Q: The target is SpeG from Caligidae: MVDISQSGEYFYDYVNTSDIVITNSNDLANFAIKRIKKGGLLLNFGGNHRIRSAVKEDCKNIIKLVQELADYQKLSDGPSLTPEKLEEDGFGSDPAFHCKVAYDGDKCVGYALYFYGFSTFYGRNAYMEDLYVSNNYRDKGIGSDLWRSAVKETLEKGCTTFDFSVLGDNFERH

The starting design is a 64-residue minibinder: ELKLGETRAVDYPLNLDGERQPARVTLHEVRNERGEEIVDVSLTFLPPDVEVEEPPDPLIIRFQ

The two are predicted to dock like this:
């Protein structure tokens, strides 16, 4: 969704910033594109973060993000859930949930976790339990990409509703 | 514009990767056990050919 090079959203930052080109740090830690100091700079930035379905090997990283979310909410007792239990519950023969993950290189920076249920009014549904993006990665469209990926999959699987809860009553959609 | 309160619904033409998917967005404000305000959001997918009047202002949902 938010791809700086595709949407041109960073275009106005390029116009208003100095002569520095910043690349996606996960692919190229030293990918500061050399830039011509005189005349002009090439604004070159890598692709966005990758969204994919989680596999059981992601559970350690997912638990770390769950802990970050719990810490942000203060004293929610932290998760008692272990990575091993998450693997068992989500990646066994009868998965209790589904999860999309976002990575910046080897670092898991966000997740969307949801599960399927049934409504006697609307039929098969999905409920998103968590949507979280790590602090340093917010406002980059990662949350919207995670959310959109989850919604699209649930629609493809025949769900008639997609439900979730947000704190506060101020709604904004990007 | 949307007003939040008890329960409100609006039909909205979602755009999923360039594909139009009309949905009924239902908003319901509740307070959890900690006294925090929570808004429950339900997207009910409508048939793809259903004509939905697009509101002048987009629906804005902010995630943390």
């Amino acid at each position: 969704m938010v791809d700086i090079s595709q949407s041109g959203e960073y275009f106005y930052d390029y116009v208003n910033t100095s002569d520095i080109v910043i690349t996606n740090s996960n692919d190229l830690a030293n990918f500061a594109i050399k830039r011509i100091k005189k005349g002009g700079l090439l604004l070159n930035f890598g692709g966005n973060h990758r969204i994919r379905s989680a596999v059981k090997e992601d559970c350690k990283n997912i638990i770390k993000l769950v802990q970050e979310l719990a810490d942000y909410q203060k004293l929610s007792d932290g998760p008692s859930l272990t990575p091993e239990k998450l693997e068992e519950d989500g990646f066994g023969s009868d998965p209790a949930f589904h999860c999309k993950v976002a990575y910046d290189g080897d670092k898991c920076v966000g997740y969307a976790l949801y599960f399927y249920g049934f409504s006697t009014f609307y039929g098969r549904n999905a409920y998103m339990e968590d949507l979280y993006v790590s602090n340093n990665y917010r406002d980059k469209g990662i949350g919207s990409d995670l959310w959109r990926s989850a919604v699209k999959e649930t629609l493809e699987k025949g769900c008639t509703t997609f439900d979730f809860s947000v704190l506060g009553d101020n709604f904004e959609r990007h | 514009e949307l007003k939040l309160g008890e329960t409100r619904a609006v039909d909205y033409p979602l755009n999923l990767d360039g594909e139009r998917q009309p949905a009924r967005v239902t908003l319901h404000e509740v307070r959890n056990e900690r006294g925090e305000e929570i808004v429950d959001v339900s997207l009910t997918f409508l048939p793809p050919d259903v004509e939905v009047e697009e509101p002048p202002d987009p629906l804005i949902i902010r995630f943390q």

How does it sit on the target?

A: Structures and outcomes here are computed rather than measured, reflecting how a model rates each predicted interface. The binder's third strand pairs with the target through backbone hydrogen bonds from E37, V39, V41, L43 and F45. Binder L43 rests against target W147 and F162, while binder F45 fills a patch including target V151, L155 and F162. Binder D17 forms salt bridges with target R148 and K152.

Q: True or false: the binder mutations I60V+I61T would boost affinity.

A: False; predicted affinity stays about level. Neither isoleucine has a steady target contact. V60 reaches target F11 and V21, and T61 makes backbone bonds with target D19 and I20, but these bring no clear gain. The start remains the running best.

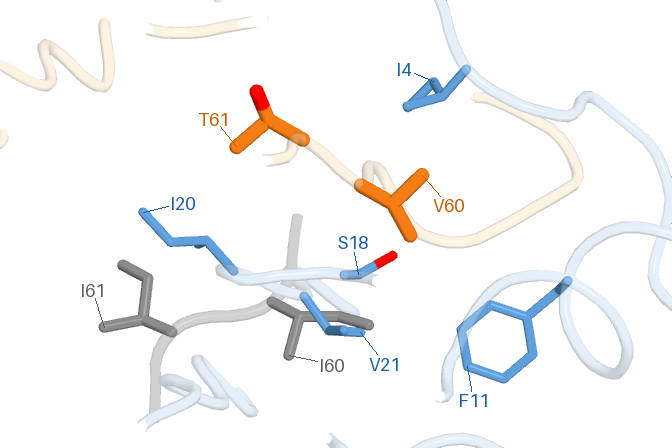
I60V+I61T near target F11, I20 and V21, with old side chains gray, new ones orange and target residues blue. The close-ups each come from a single predicted structure, whose polar contacts are dashed; the text follows the consensus of the predictions, so the two can differ.

Q: Does T44V+F45G hurt or help binding?

A: It hurts badly in the prediction. T44 originally touches target T161 and F45 fills its hydrophobic patch, but the variant cannot be placed reliably. Losing the aromatic ring to flexible glycine is the likelier cause, though neither mutation is tried alone.

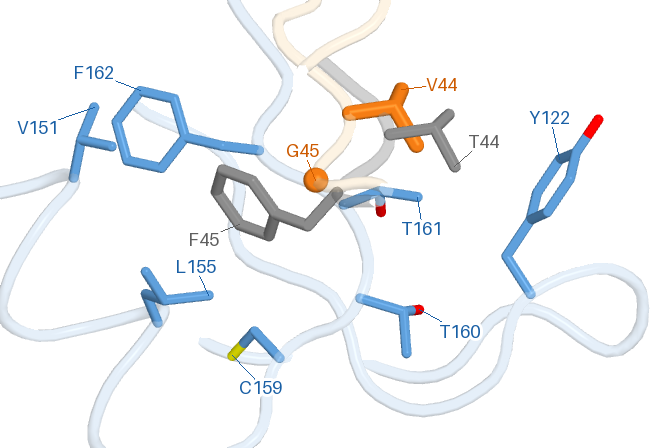
T44V+F45G laid onto the earlier pose, near target V151, L155, T161 and F162.

Q: Can you tell me whether E37H+L43F damages the interface?

A: No, predicted binding holds, and the running best stays. H37 loses the backbone bond to target G168. Binder F43 keeps its backbone bond to target F162 but trades packing against W147 and F162 for the target's own L43, F45 and F164. One set of hydrophobic contacts seems to replace another.

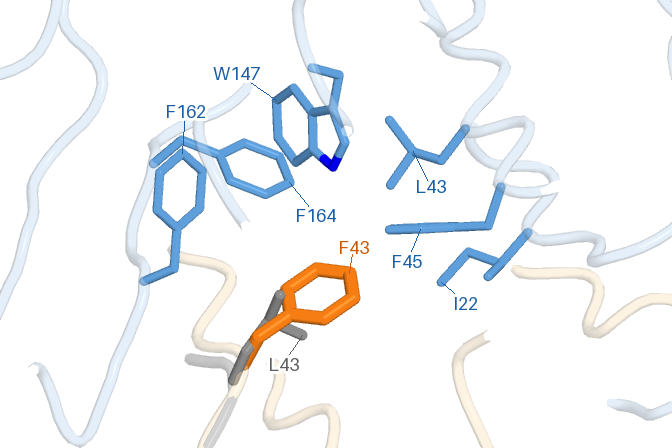
L43F among target L43, F45, W147 and F164.

Q: Is E29R+R62Y harmful or helpful?

A: Helpful, by the prediction, and it becomes the running best. Position 29 has no steady contact either way. Unlike the arginine, Y62 lies against target Y14, T17 and S18, which may suit its broad ring. The pose also shifts, bringing binder N15 to target N24, so the credit is uncertain.

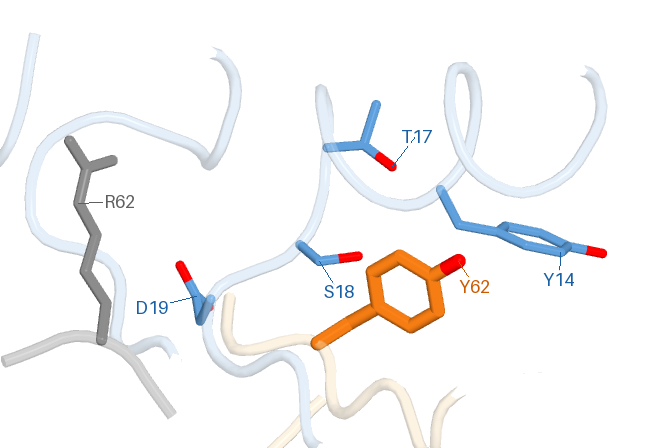
R62Y beside target Y14, T17 and S18.

Q: Good or bad for binding: Y12R+Y62R?

A: Neither, as modelled, so the running best stands. R12 gives up the tyrosine's contacts with target I22 and N24. In a shifted pose, R62 exchanges ring packing for a salt bridge to target D139, which may offset the losses.

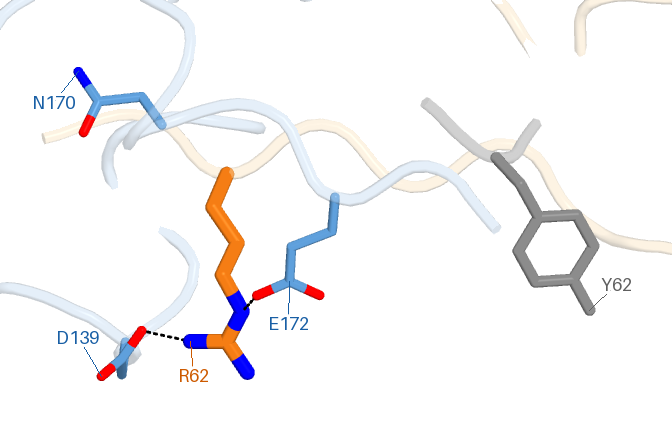
Y62R with target D139, N170 and E172.

Q: True or false: L14Y+P58M would raise affinity.

A: False; predicted affinity falls sharply. In the running best, binder L14 touches target F45, and P58 nestles among target F11, V21, T23 and L28. The variant has no dependable placement. Tyrosine may crowd its site, or the loop may need proline's rigidity.

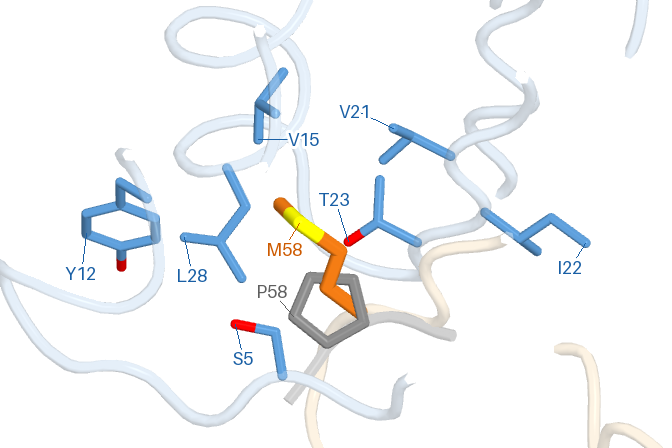
P58M near target V21, T23 and L28.

Q: Say whether E54L+L59I hurts or helps.

A: It is predicted to help, and becomes the running best. L54 loses a hydrogen bond to target N24, and I59 only grazes target I22, where leucine makes a backbone bond. Those losses do not explain the gain. It may come from the shifted pose, in which binder L43 regains target W147 and binder F63 meets target M128.

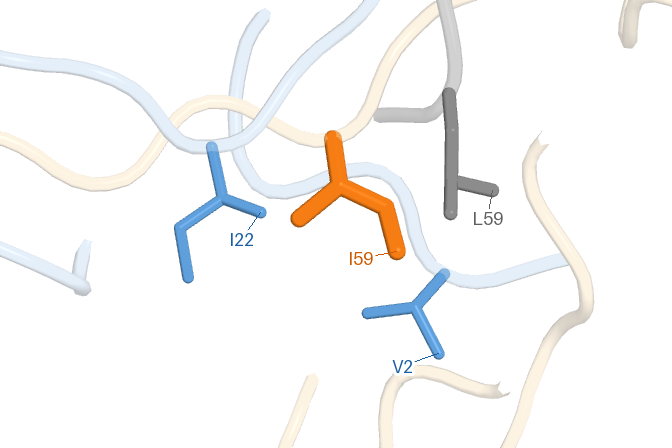
L59I with target V2 and I22.

Q: Would E1F+E37L damage the interface?

A: Yes, predicted binding suffers. Position 1 only brushes the target before and after, and L37 keeps the backbone bond to target G168. The contacts leave this drop unexplained.

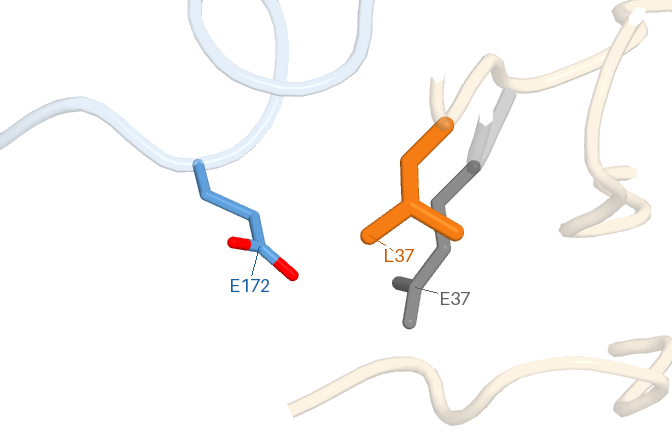
E37L with target E172.

Q: Is R29K+D40N harmful or helpful?

A: Neither, the prediction suggests, and the pair is not kept. K29 loses faint contacts with target G168 and F171. N40 hydrogen-bonds to target S165 as aspartate does, so that bond seems not to need a charge.

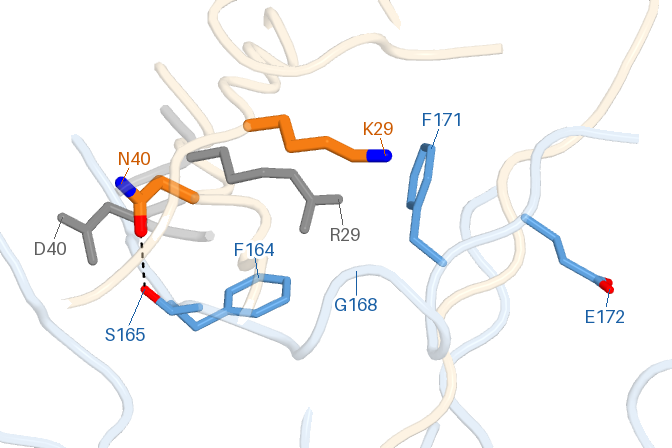
R29K+D40N near target S165, G168 and F171.

Q: Is D57N+I60V good or bad for binding?

A: Neither; computed binding is similar, and the running best stays. As the pose shifts, position 57 moves from skimming target Y10 to touching H174. V60 leaves target I4 for H174 and a backbone bond to E172, a bond that does not specifically require valine.

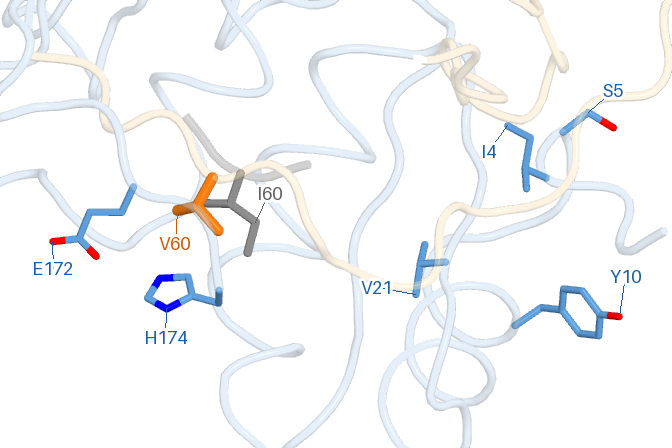
I60V near target I4, E172 and H174.

Q: True or false: Y62N+Q64D would boost affinity.

A: False; expected affinity stays about level, and neither is kept. N62 retains the backbone bond to target N170 and replaces ring packing against N170 and R173 with hydrogen bonds to target M1 and T17. D64 loses glutamine's hydrogen bond to target N170. Gains and losses may cancel.

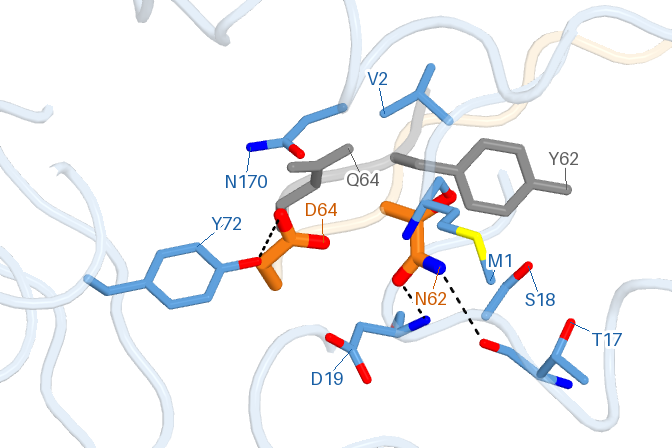
Y62N+Q64D near target M1, T17 and N170.

Q: Does R8E+Y62R hurt or help?

A: It helps in the model, giving a new running best. Position 8 goes from no steady contact to a salt bridge with target R173. R62 keeps the backbone bond to target N170, leaves R173, touches S18 and forms a salt bridge with E172. Matching these adjacent opposite charges plausibly helps, although Y62R brings no gain in its earlier pairing with Y12R.

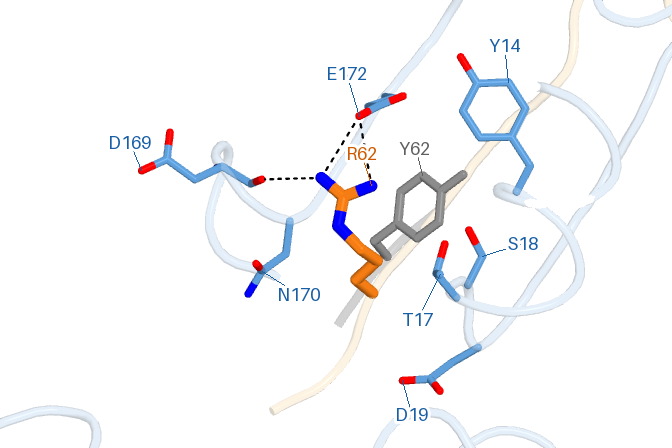
Y62R beside target S18, N170 and E172.

Q: Can you say whether Y12M+L54Q damages the interface?

A: No, binding is expected to hold, leaving the running best unchanged. M12 moves from target I22 and T23 to D19, losing a hydrogen bond. Q54 leaves target N24 and N26 for glancing contacts around T17. The original contacts appear dispensable.

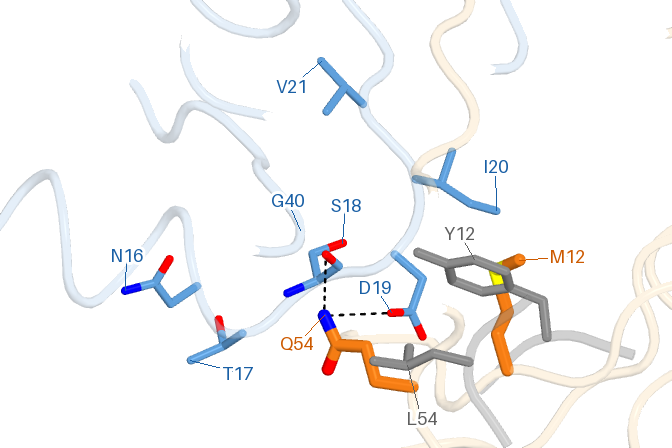
Y12M+L54Q near target N16, T17, S18 and D19.

Q: Harmful or helpful: Y12F+Q64L?

A: Neither, as predicted, so it is not carried forward. Lacking the hydroxyl, F12 loses the hydrogen bond to target T23 but still touches I22. L64 keeps target Y72 and adds L69, Y132 and a backbone bond to V133, with no net benefit for the pair.

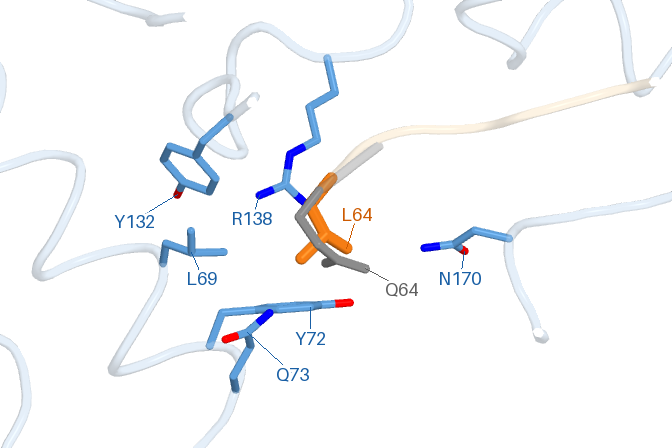
Q64L beside target L69, Y72 and Y132.

Q: Good or bad for binding: L43F+F63L?

A: Bad, with a large predicted loss. Binder F63 sits in a hydrophobic pocket of target I20, M128, L131, W147, F164 and V166, whereas L63 reaches only target V2 and D19 in a shifted pose. F43 keeps target W147 and its backbone bond to F162. Since an earlier step tolerates L43F, the vacated pocket is the likelier cause, though the mutations may interact.

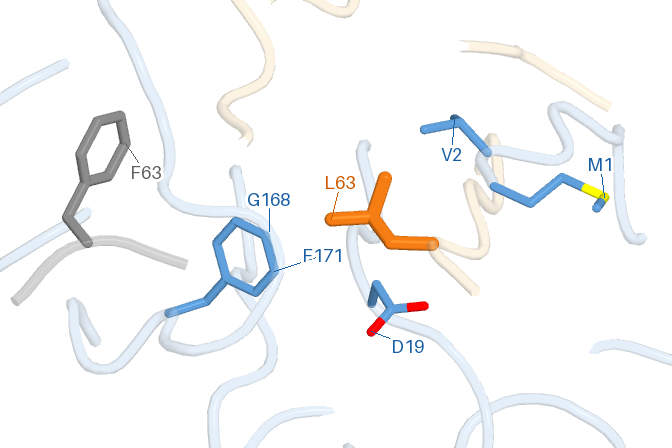
F63L with target V2, D19 and F171.

Q: True or false: Y12I+I60V would improve affinity.

A: False; modelled affinity stays about level, and the running best stands. The pose shifts, and I12 trades target I22 and T23 for D19 and I20. V60 trades target Y14 for A29, A32 and I33 while keeping its backbone bond to E172. Both smaller side chains seem to find substitute packing.

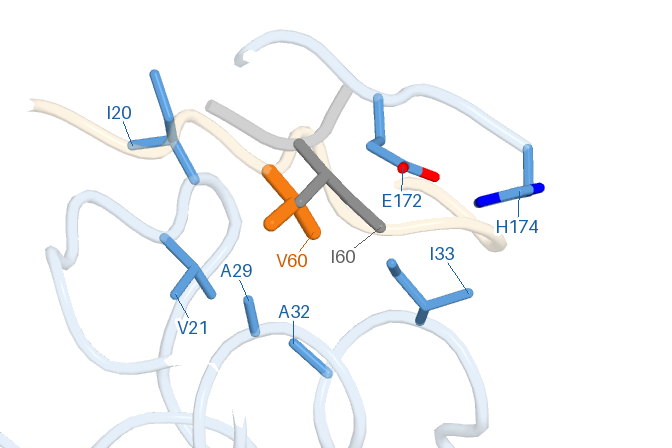
I60V near target A29, A32, I33 and E172.

Q: Which design is best overall?

A: The one carrying R8E+E29R+E54L+L59I, with position 62 back to arginine. It has a confidently modelled interface and is predicted to bind far better than the start: ELKLGETEAVDYPLNLDGERQPARVTLHRVRNERGEEIVDVSLTFLPPDVEVELPPDPIIIRFQ

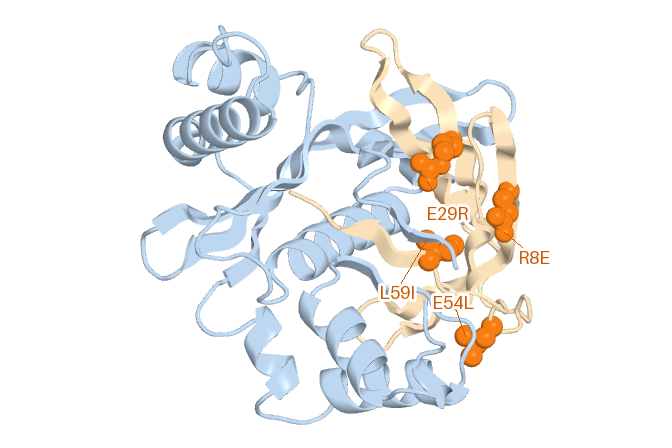
The final complex, with the target pale blue, the binder pale orange and side chains that differ from the start as orange spheres.

Q: What does this target want from a binder?

A: The predictions favor backbone pairing along binder positions 37 to 45 and 59 to 62, supported by hydrophobic side chains. They favor phenylalanine at 45 against target V151, L155 and F162, phenylalanine at 63 in the pocket around target M128 and W147, and a hydrophobic residue such as leucine at 43. They also favor acidic residues at 8 and 17, facing target R173 and K152, and arginine at 62 near target E172 when paired with E8.

Binder positions 12, 40, 60 and 64 appear tolerant. The predictions disfavor the pairs that remove either phenylalanine, as well as L14Y+P58M and, less severely, E1F+E37L. Because every step changes two residues, each single-position preference remains an inference.